Mutating a nanobody against a bacterial esterase

The target is a bacterial esterase: MGMRREFHRMYSPAVGRDMDFLVFGHYGAPVIAFPSGGGHFYDFENNGMIAAVGHLIEAGKIKVYCPDGLDHESWLNDGLDVHWRGVRHNAYEDFILYDLVRWIRDDCHDHSLRVALTGCSLGAYHAANMALKYPHVFHYSLCMSGRYDLGAIVGGGSGSMEFYFNNPLAYMYNVHGTELDHIRYNTHVALVCGQGAWEGKCLNETHRLADILRDKGISHERDIWGHDVEHHWYWWRQQIAFHLGKTFG

The starting nanobody, numbered sequentially along its chain: QVQLQESGGGLVQPGGSLRLSCSASGSLSSLFLVGWYRQALGKQRELVANIARDGNTNYIDSVKGRFTISRDNAKNMVYLQMNSLKPEDTAVYFCNAAKLISPYTLRYKSYWGQGTQVTVSS

Folding the sequences together gives this model.
């Protein structure tokens, strides 16, 4: 394995501590790959996702950046009121948007560079949510077997502003006019899901988000795989290779 | 930069009704989300209802069927009609709004009123 692989640690003022990430590749379109729910900066690699797109990385088509997650301090923190989970999640978004994207732009020597997002399960939630919220930064989002209903993710609804503005199944209905035009013109959301074991909730929520994107005229793809395709890294390896190869290959 | 002012609170008997009003500076149609929160003594502030620019409404379960949120864009007013009031509705009620900070992102700034007391005396 001769591709560039680097470990980095940077301080995040918003999160209030050092955040770890891995970098793969020497040239190409930058891609942030979120870990799955509760995961860490090493999980994408350890589950073979980097190897699955290694041909694109070595050919200089993409560079992949795998940040640590914050889910156990945020949406998955059962010991924290949902409002405060949202405050922690927003700190994570600030790390991604202001610290990591800046680092990526310096690494690629292009301070105006736009970045692709990808992830599986809760990682797909992060990829979709951030692409819809920040379309002038995140121009493409590959979301595999995602969860998009924040109420289901946290085990109940909340009225906090932080919950609302991170629930795409709610806030997207309220997007129109200039804000909608910016999403329409600047980002593409690819939604992928199987129909097999452990995909039921993700499939439902994938259809619900895709229906909203269709009704709002937002550039998107709805790629539903077969009934044998399960909520598992085996299938996600094939899906990421197919979709990133199609878009960046 | 958005100023919110509540009115209409007071003392009411159980089973009674009150209508809360919230006036907003500037255009109500520029506010992405407007709503009512309440905070009972010794408790955390909780959502009661909100209404989006598109007219879509949300309510917490404990007030569904009893409370109605509405908006009047011509008057820059948001209302909370509270019927069948119960002692557990006793709280300070706050008007709240979110305004997007730019047209390029869904980042927002949150604004709060000073609150109006609602007391349901049994």
């Amino acid at each position: 394995m001769g591709m560039r692989r680097e470990f980095h640690r940077m301080y995040s003022p918003a999160v209030g501590r050092d955040m770890d990430f891995l970098v793969f590749g020497h040239y190409g379109a930058p891609v942030i790959a979120f870990p799955s729910g509760g995961g860490h900066f090493y999980d994408f690699e350890n589950n073979g996702m980097i190897a699955a797109v290694g041909h694109l990385i070595e050919a200089g088509k993409i560079k992949v950046y795998c940040p640590d997650g914050l889910d156990h301090e945020s949406w998955l923190n059962d010991g924290l009121d949902v409002h405060w989970r949202g405050v922690r999640h927003n700190a994570y978004e600030d790390f991604i948007l202001y610290d990591l994207v800046r680092w990526i732009r310096d690494d690629c020597h292009d301070h105006s560079l736009r970045v692709a997002l990808t992830g599986c399960s809760l990682g797909a939630y992060h990829a979709a949510n951030m692409a819809l919220k920040y379309p002038h930064v995140f121009h493409y989002s590959l979301c595999m077997s995602g969860r998009y209903d924040l109420g289901a993710i946290v085990g109940g609804g909340s009225g906090s502003m932080e919950f609302y503005f991170n629930n795409p199944l709610a806030y997207m209905y309220n997007v129109h006019g200039t804000e909608l035009d910016h999403i329409r013109y600047n980002t593409h959301v690819a939604l992928v899901c199987g129909q097999g074991a452990w995909e039921g909730k993700c499939l439902n929520e994938t259809h619900r988000l895709a229906d909203i994107l269709r009704d709002k005229g937002i550039s998107h793809e709805r790629d539903i795989w077969g009934h044998d395709v399960e909520h598992h890294w085996y299938w996600w390896r094939q899906q990421i290779a197919f979709h990133l190869g199609k878009t960046f290959g | 930069q958005v100023q919110l002012q509540e009115s209409g609170g007071g003392l009411v008997q159980p089973g009674g009704s009150l209508r809360l009003s919230c006036s907003a500076s500037g255009s109500l149609s520029s506010l992405f989300l407007v709503g009512w929160y309440r905070q009972a003594l010794g408790k955390q502030r909780e959502l009661v209802a909100n209404i989006a620019r598109d007219g879509n409404t949300n309510y917490i379960d404990s007030v569904k069927g009893r409370f109605t949120i509405s908006r009047d864009n011509a008057k820059n007013m948001v209302y909370l009609q509270m019927n069948s009031l119960k002692p557990e509705d006793t709280a300070v009620y706050f008007c709240n709004a979110a305004k997007l900070i730019s047209p390029y992102t869904l980042r927002y700034k949150s604004y709060w009123g000073q609150g109006t007391q609602v007391t349901v005396s049994s």

All structures and outcomes here are computed rather than measured, with each effect judged by comparing predicted interfaces.

Trial 1 applies L33F, R53I, L100A and L106I to the starting binder and ranks far lower. The original residues span all three CDRs: Leu33 touches target Met161 and Tyr164, Arg53 and Leu100 meet target Glu179, and Leu106 rests on target Lys133, Tyr171 and Val175. The variant cannot be placed reliably, so the cause stays open.

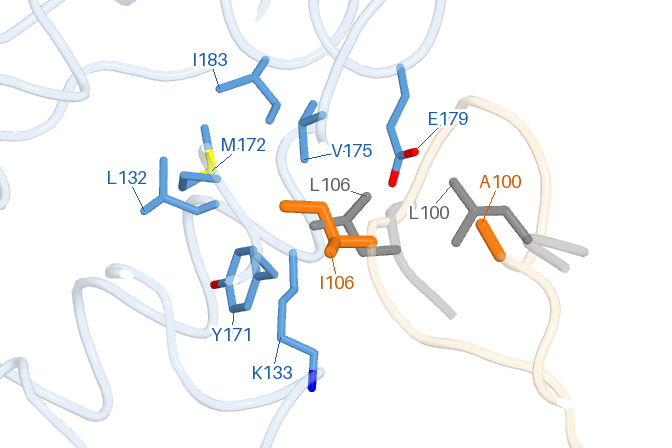
L106I and L100A near target Lys133, Tyr171 and Val175, with old side chains gray, new ones orange and target residues blue. Here and below, any dashes link polar atoms that lie close in one sampled model; the text counts only contacts that most of the models share.

Trial 2, with L28T, F32L, A98G and Y108P, is predicted to be neutral. In CDR1, Leu32 keeps target Phe165 and Asn174 but loses Tyr164, Val175 and a backbone hydrogen bond. In CDR3, Pro108 covers target Met161 and Phe165 as tyrosine did. New hydrogen bonds, including one from binder Ser30 to target Glu179, may offset the losses.

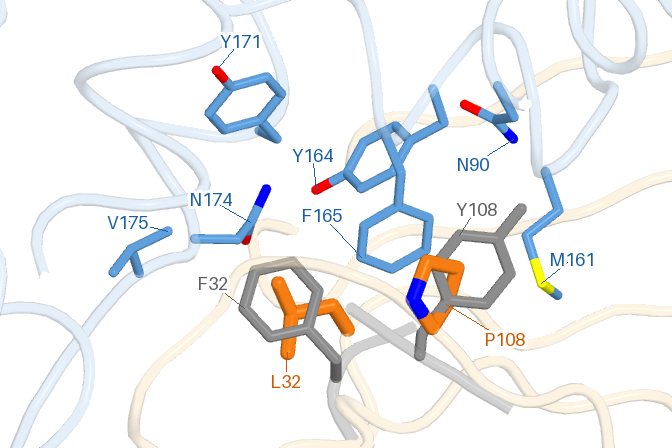
F32L and Y108P beside target Met161, Tyr164, Phe165 and Asn174.

Trial 3 combines F32L, D54N, T57P and A98G, and ranks lower than the start. Asn54 in CDR2 preserves the backbone hydrogen bond to target Asn174, but binder Leu32 touches only target Phe165, which binder Leu100 no longer covers. Thinner hydrophobic packing may be responsible.

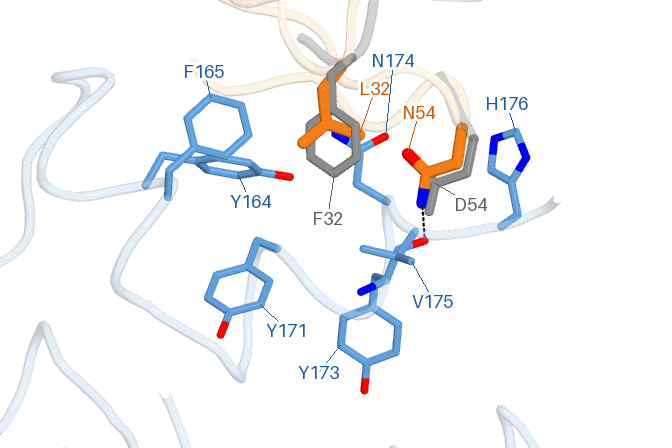
F32L and D54N with target Phe165, Tyr173 and Asn174.

In trial 4, F32L, R53L, A98G and S110A are predicted to boost binding. Position 53 in CDR2 trades hydrogen bonds to target Asn174 and a salt bridge with Glu179 for packing against Asn174, alongside binder Leu32 and Asp54. Binder Gly98 only grazes the target, and Ala110 makes no lasting contact. A snugger fit around target Asn174 is plausible, though no mutation is isolated. All four carry forward into the best design so far.

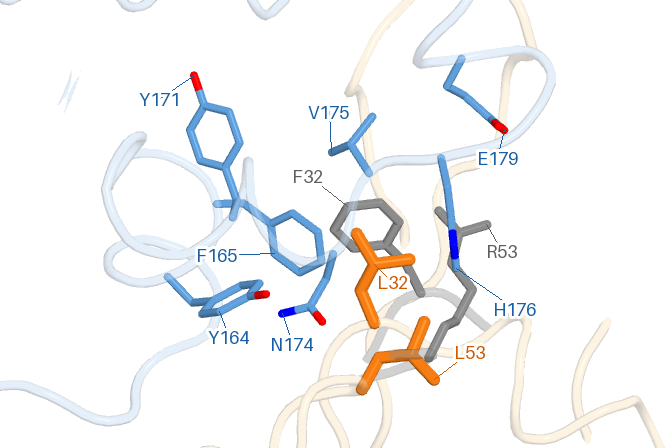
F32L and R53L near target Phe165, Asn174 and Glu179.

Trial 5 adds L53E and L106F, which are predicted to destabilize the complex greatly. Glu53 keeps target Asn174 and gains a hydrogen bond to His176. Phe106 in CDR3 loses the backbone pairing with target Lys133 and shifts from Val175 and Ile183 toward Tyr134 and Phe165. The ring may fit poorly where leucine sat, though the new negative charge could also matter.

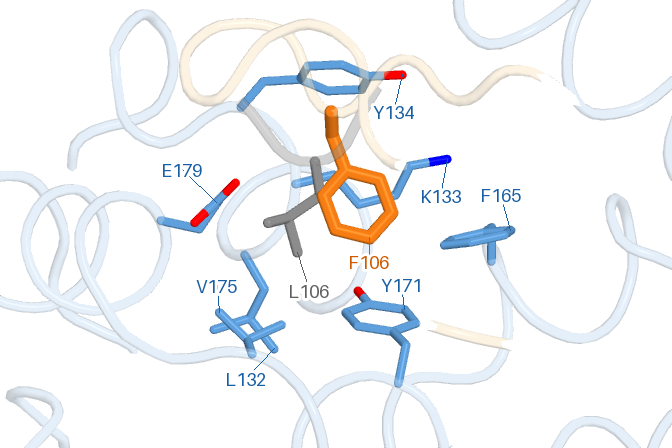
L106F among target Lys133, Tyr134, Phe165 and Tyr171.

Trial 6 pairs Y104L with L106A and ranks far lower. Leu104 gives up the tyrosine's packing against target His182, while Ala106 keeps none of the leucine's contacts. Binder Pro103 and Thr105 also lose their packing, suggesting that this stretch of CDR3 has lost its anchor.

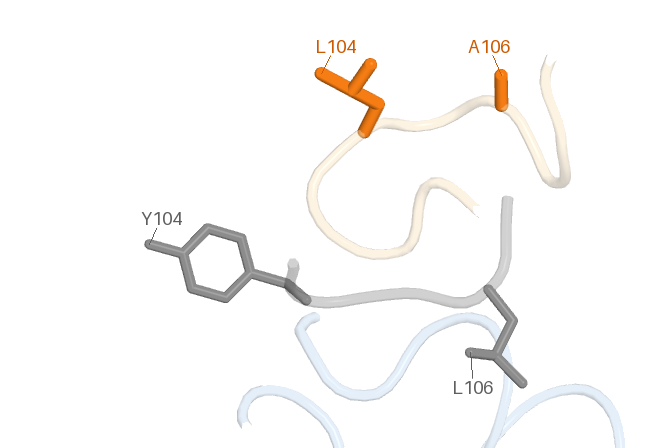
L106A and Y104L, with the old binder overlaid on the new pose and no target residue close enough to draw.

In trial 7, L32V and L33Y are predicted to diminish binding. Tyr33 in CDR1 spreads over more of the target and hydrogen bonds to its backbone at Gly159 and Met161. However, Val32 loses target Asn174, and binder Asn50 loses its own bond to Gly159. The added contacts apparently do not repay those displaced.

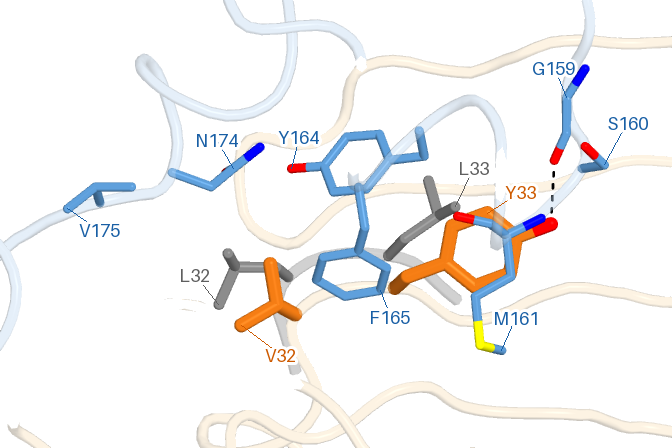
L33Y and L32V beside target Gly159, Met161, Tyr164 and Phe165.

Trial 8 brings L32V, D54L, A97I and P103I, and ranks far lower. The CDR3 isoleucines keep the earlier contacts, but the hold on target Asn174 loosens: binder Val32 and Leu53 no longer pack there, and Leu54 lacks the aspartate's backbone hydrogen bond. That erosion may account for part of the drop.

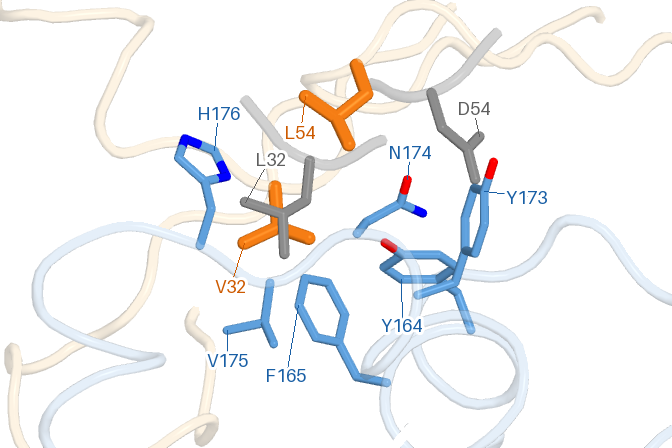
L32V and D54L near target Tyr164, Phe165 and Asn174.

Trial 9 introduces L28T and S30R in CDR1, and the design ranks higher. Neither position had a stable contact before, and Thr28 still has none. Arg30 lies against target Glu179 and forms a salt bridge with it. A long, positive side chain reaching this acidic helix residue is the likelier explanation, although binder Leu32 and Leu106 also gain packing. Both mutations join the best design so far.

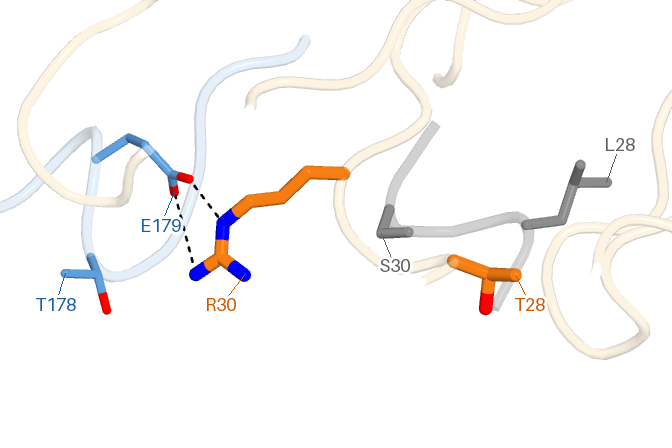
S30R and L28T with target Thr178 and Glu179.

Trial 10, with R30S, L31I, L32W and L53R, is predicted to be strongly deleterious. Arg53 takes over the salt bridge to target Glu179 from position 30. Trp32 extends to target Tyr171, Val175 and Glu179, while binder Leu106 loses Val175, so the bulky indole may be crowding CDR3.

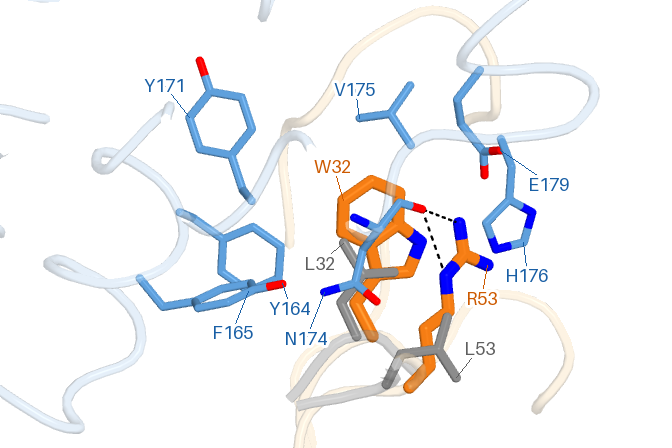
L32W and L53R among target Tyr171, Asn174, Val175 and Glu179.

In trial 11, G98R and L100V are predicted to diminish binding sharply. Beforehand, Gly98 in CDR3 lies just off target Met161 and Phe165, and Leu100 contacts Phe165 and Glu179. The variant has no dependable pose, but a large charged residue would plausibly suit that hydrophobic spot badly.

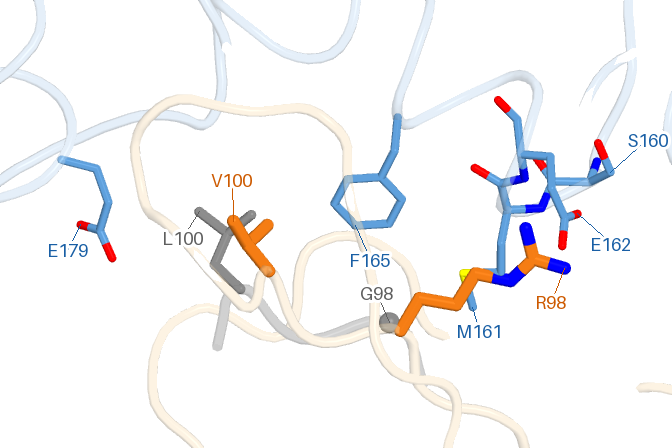
G98R and L100V overlaid on the earlier pose, near target Met161, Phe165 and Glu179.

Trial 12 makes just R30S and L53R, and ranks about level with the best design so far. Ser30 replaces the salt bridge to target Glu179 with a hydrogen bond, and Arg53 bonds to the backbone of target Asn174 and touches His176, perhaps compensating. The pair is not kept, but it implicates L31I or L32W in trial 10, more probably the tryptophan, since position 31 has no stable contact.

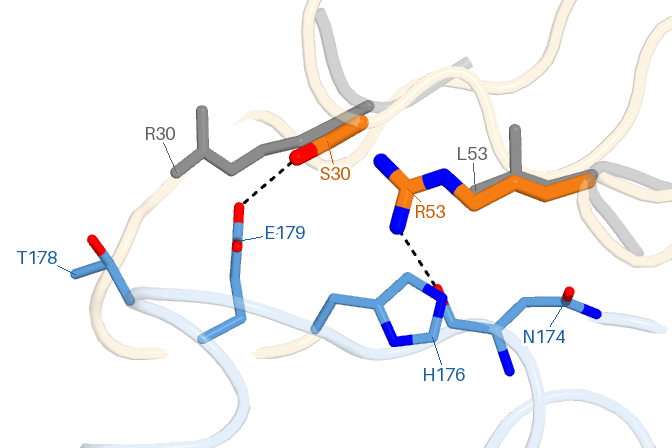
L53R and R30S beside target Asn174, His176 and Glu179.

Trial 13 combines N50D, D54Q, Y104H and L106Y, and ranks far lower. The replaced CDR2 residues hydrogen bond to target Gly159 and Asn174, and the CDR3 pair covers target His182 and the patch around Tyr171. The new arrangement is too uncertain for contacts to explain the result.

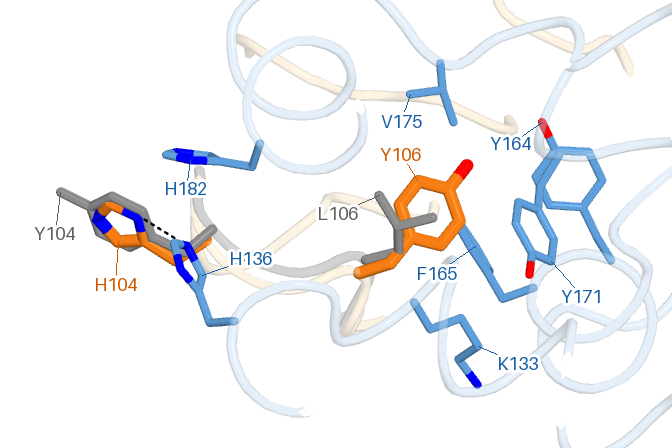
L106Y and Y104H with target Lys133, His136, Tyr171 and His182.

In trial 14, G98Q and S102R are predicted to destabilize the complex severely. Both original CDR3 residues only skim the target, Ser102 at target Glu179, and no reliable pose emerges. Together with trial 11, this suggests little room at position 98, though neither trial changes it alone.

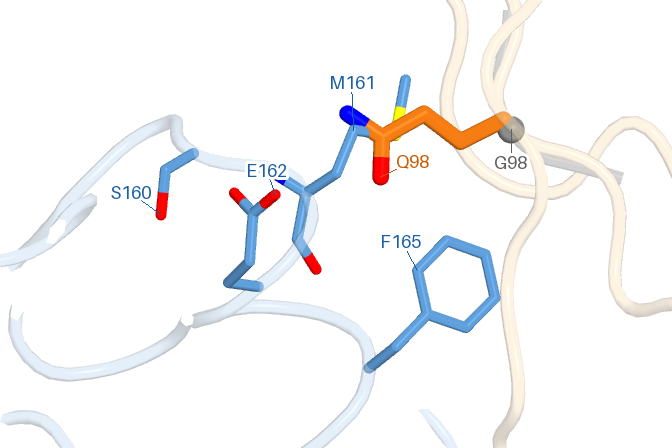
G98Q overlaid on the earlier pose, near target Met161, Glu162 and Phe165.

Trial 15, L106R with R107N, is predicted to be highly deleterious. Arg106 abandons the leucine's hydrophobic site and backbone pairing for target Asn90 and Asp94. Asn107 touches only target Lys133, losing the arginine's salt bridge to Asp94 and contacts with Tyr98 and Tyr134. Arg106 restores a bridge to Asp94, but that apparently cannot replace the buried leucine.

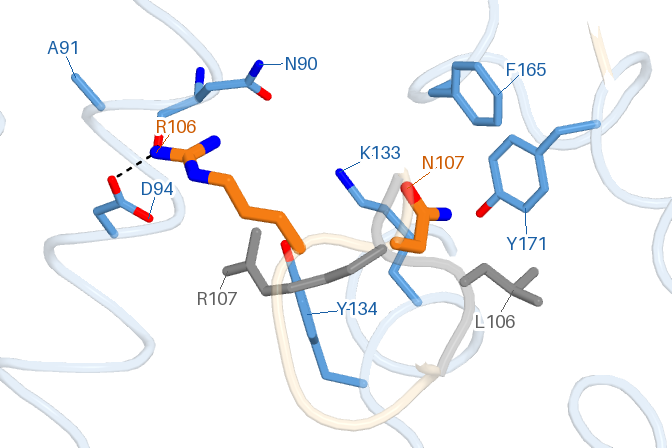
L106R and R107N near target Asn90, Asp94 and Lys133, with the old binder overlaid on the new pose.

Trial 16 makes L53R, K99A, T105S and Y108P, and ranks lower. Arg53 gains a hydrogen bond to target Asn174, but in CDR3, Ser105 loses target His136, Pro108 loses target Met161, and Arg107 leaves target Tyr98. L53R and Y108P each appeared in neutral variants, so the cost may come from the other mutations or from the combination.

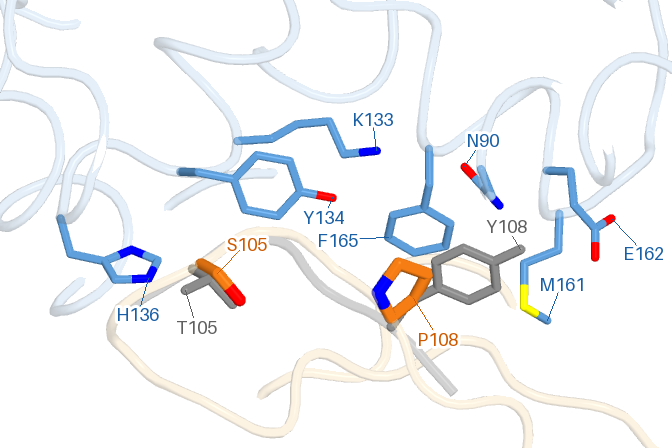
T105S and Y108P beside target Tyr134, His136, Met161 and Phe165.

In trial 17, L100I and R107K are predicted to be neutral and are not kept. Lys107 retains the salt bridge to target Asp94 and packing against Tyr98 and Tyr134, without the hydrogen bond to Tyr98. Ile100 keeps target Glu179 but loses Phe165. Preserving charge and hydrophobic character seems sufficient here.

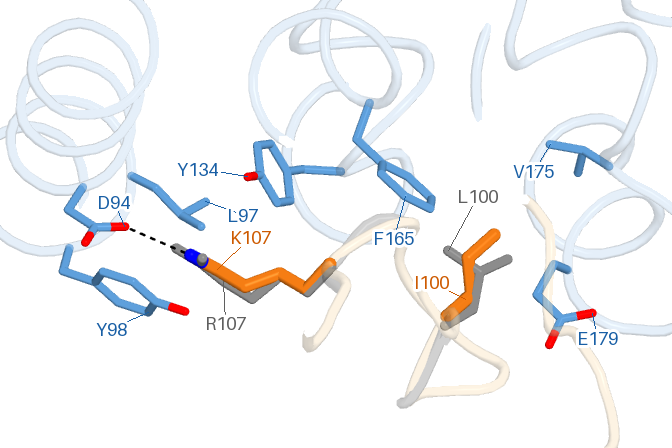
R107K and L100I with target Asp94, Tyr98, Tyr134 and Glu179.

The best design overall comes from trial 9. It carries L28T, S30R, F32L, R53L, A98G and S110A, ranks far higher than the start, and has a confidently predicted interface.

Its sequence is: QVQLQESGGGLVQPGGSLRLSCSASGSTSRLLLVGWYRQALGKQRELVANIALDGNTNYIDSVKGRFTISRDNAKNMVYLQMNSLKPEDTAVYFCNAGKLISPYTLRYKAYWGQGTQVTVSS

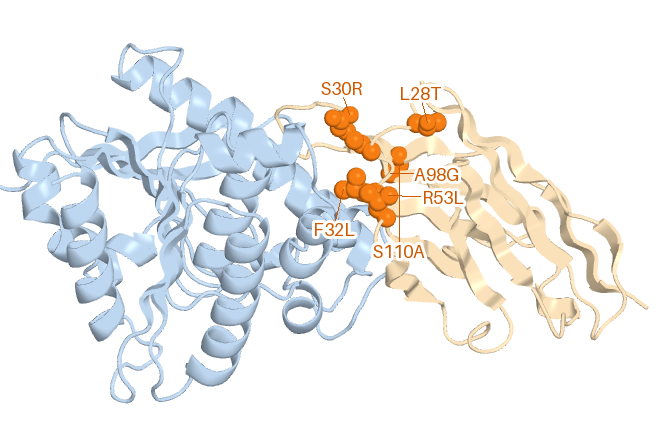
The final complex, with the target pale blue, the binder pale orange and side chains that differ from the start as orange spheres.

The predictions favor a binder anchored through CDR3. Leu106 fits against target Tyr171, Val175 and Ile183 while pairing with the backbone of Lys133. Every variant replacing it ranks far lower, though always with other mutations present. Next to it, binder position 107 suits a long positive side chain, arginine or lysine, that lies along target Tyr98 and Tyr134 and reaches Asp94.

On the target's hydrophobic patch of Met161, Tyr164 and Phe165, the predictions favor binder leucines at 32, 33 and 100, with Tyr108 alongside and a tiny residue at 98. Around the edges, they favor binder Leu53 and Asp54 against target Asn174, binder Asn50 bonded to target Gly159, and a polar partner such as Arg30 for target Glu179. The changes to avoid, as far as combined mutations can show, are bulk at 98, tryptophan or valine at 32, aromatic rings at 33, and anything that unseats Leu106, even when it adds contacts elsewhere.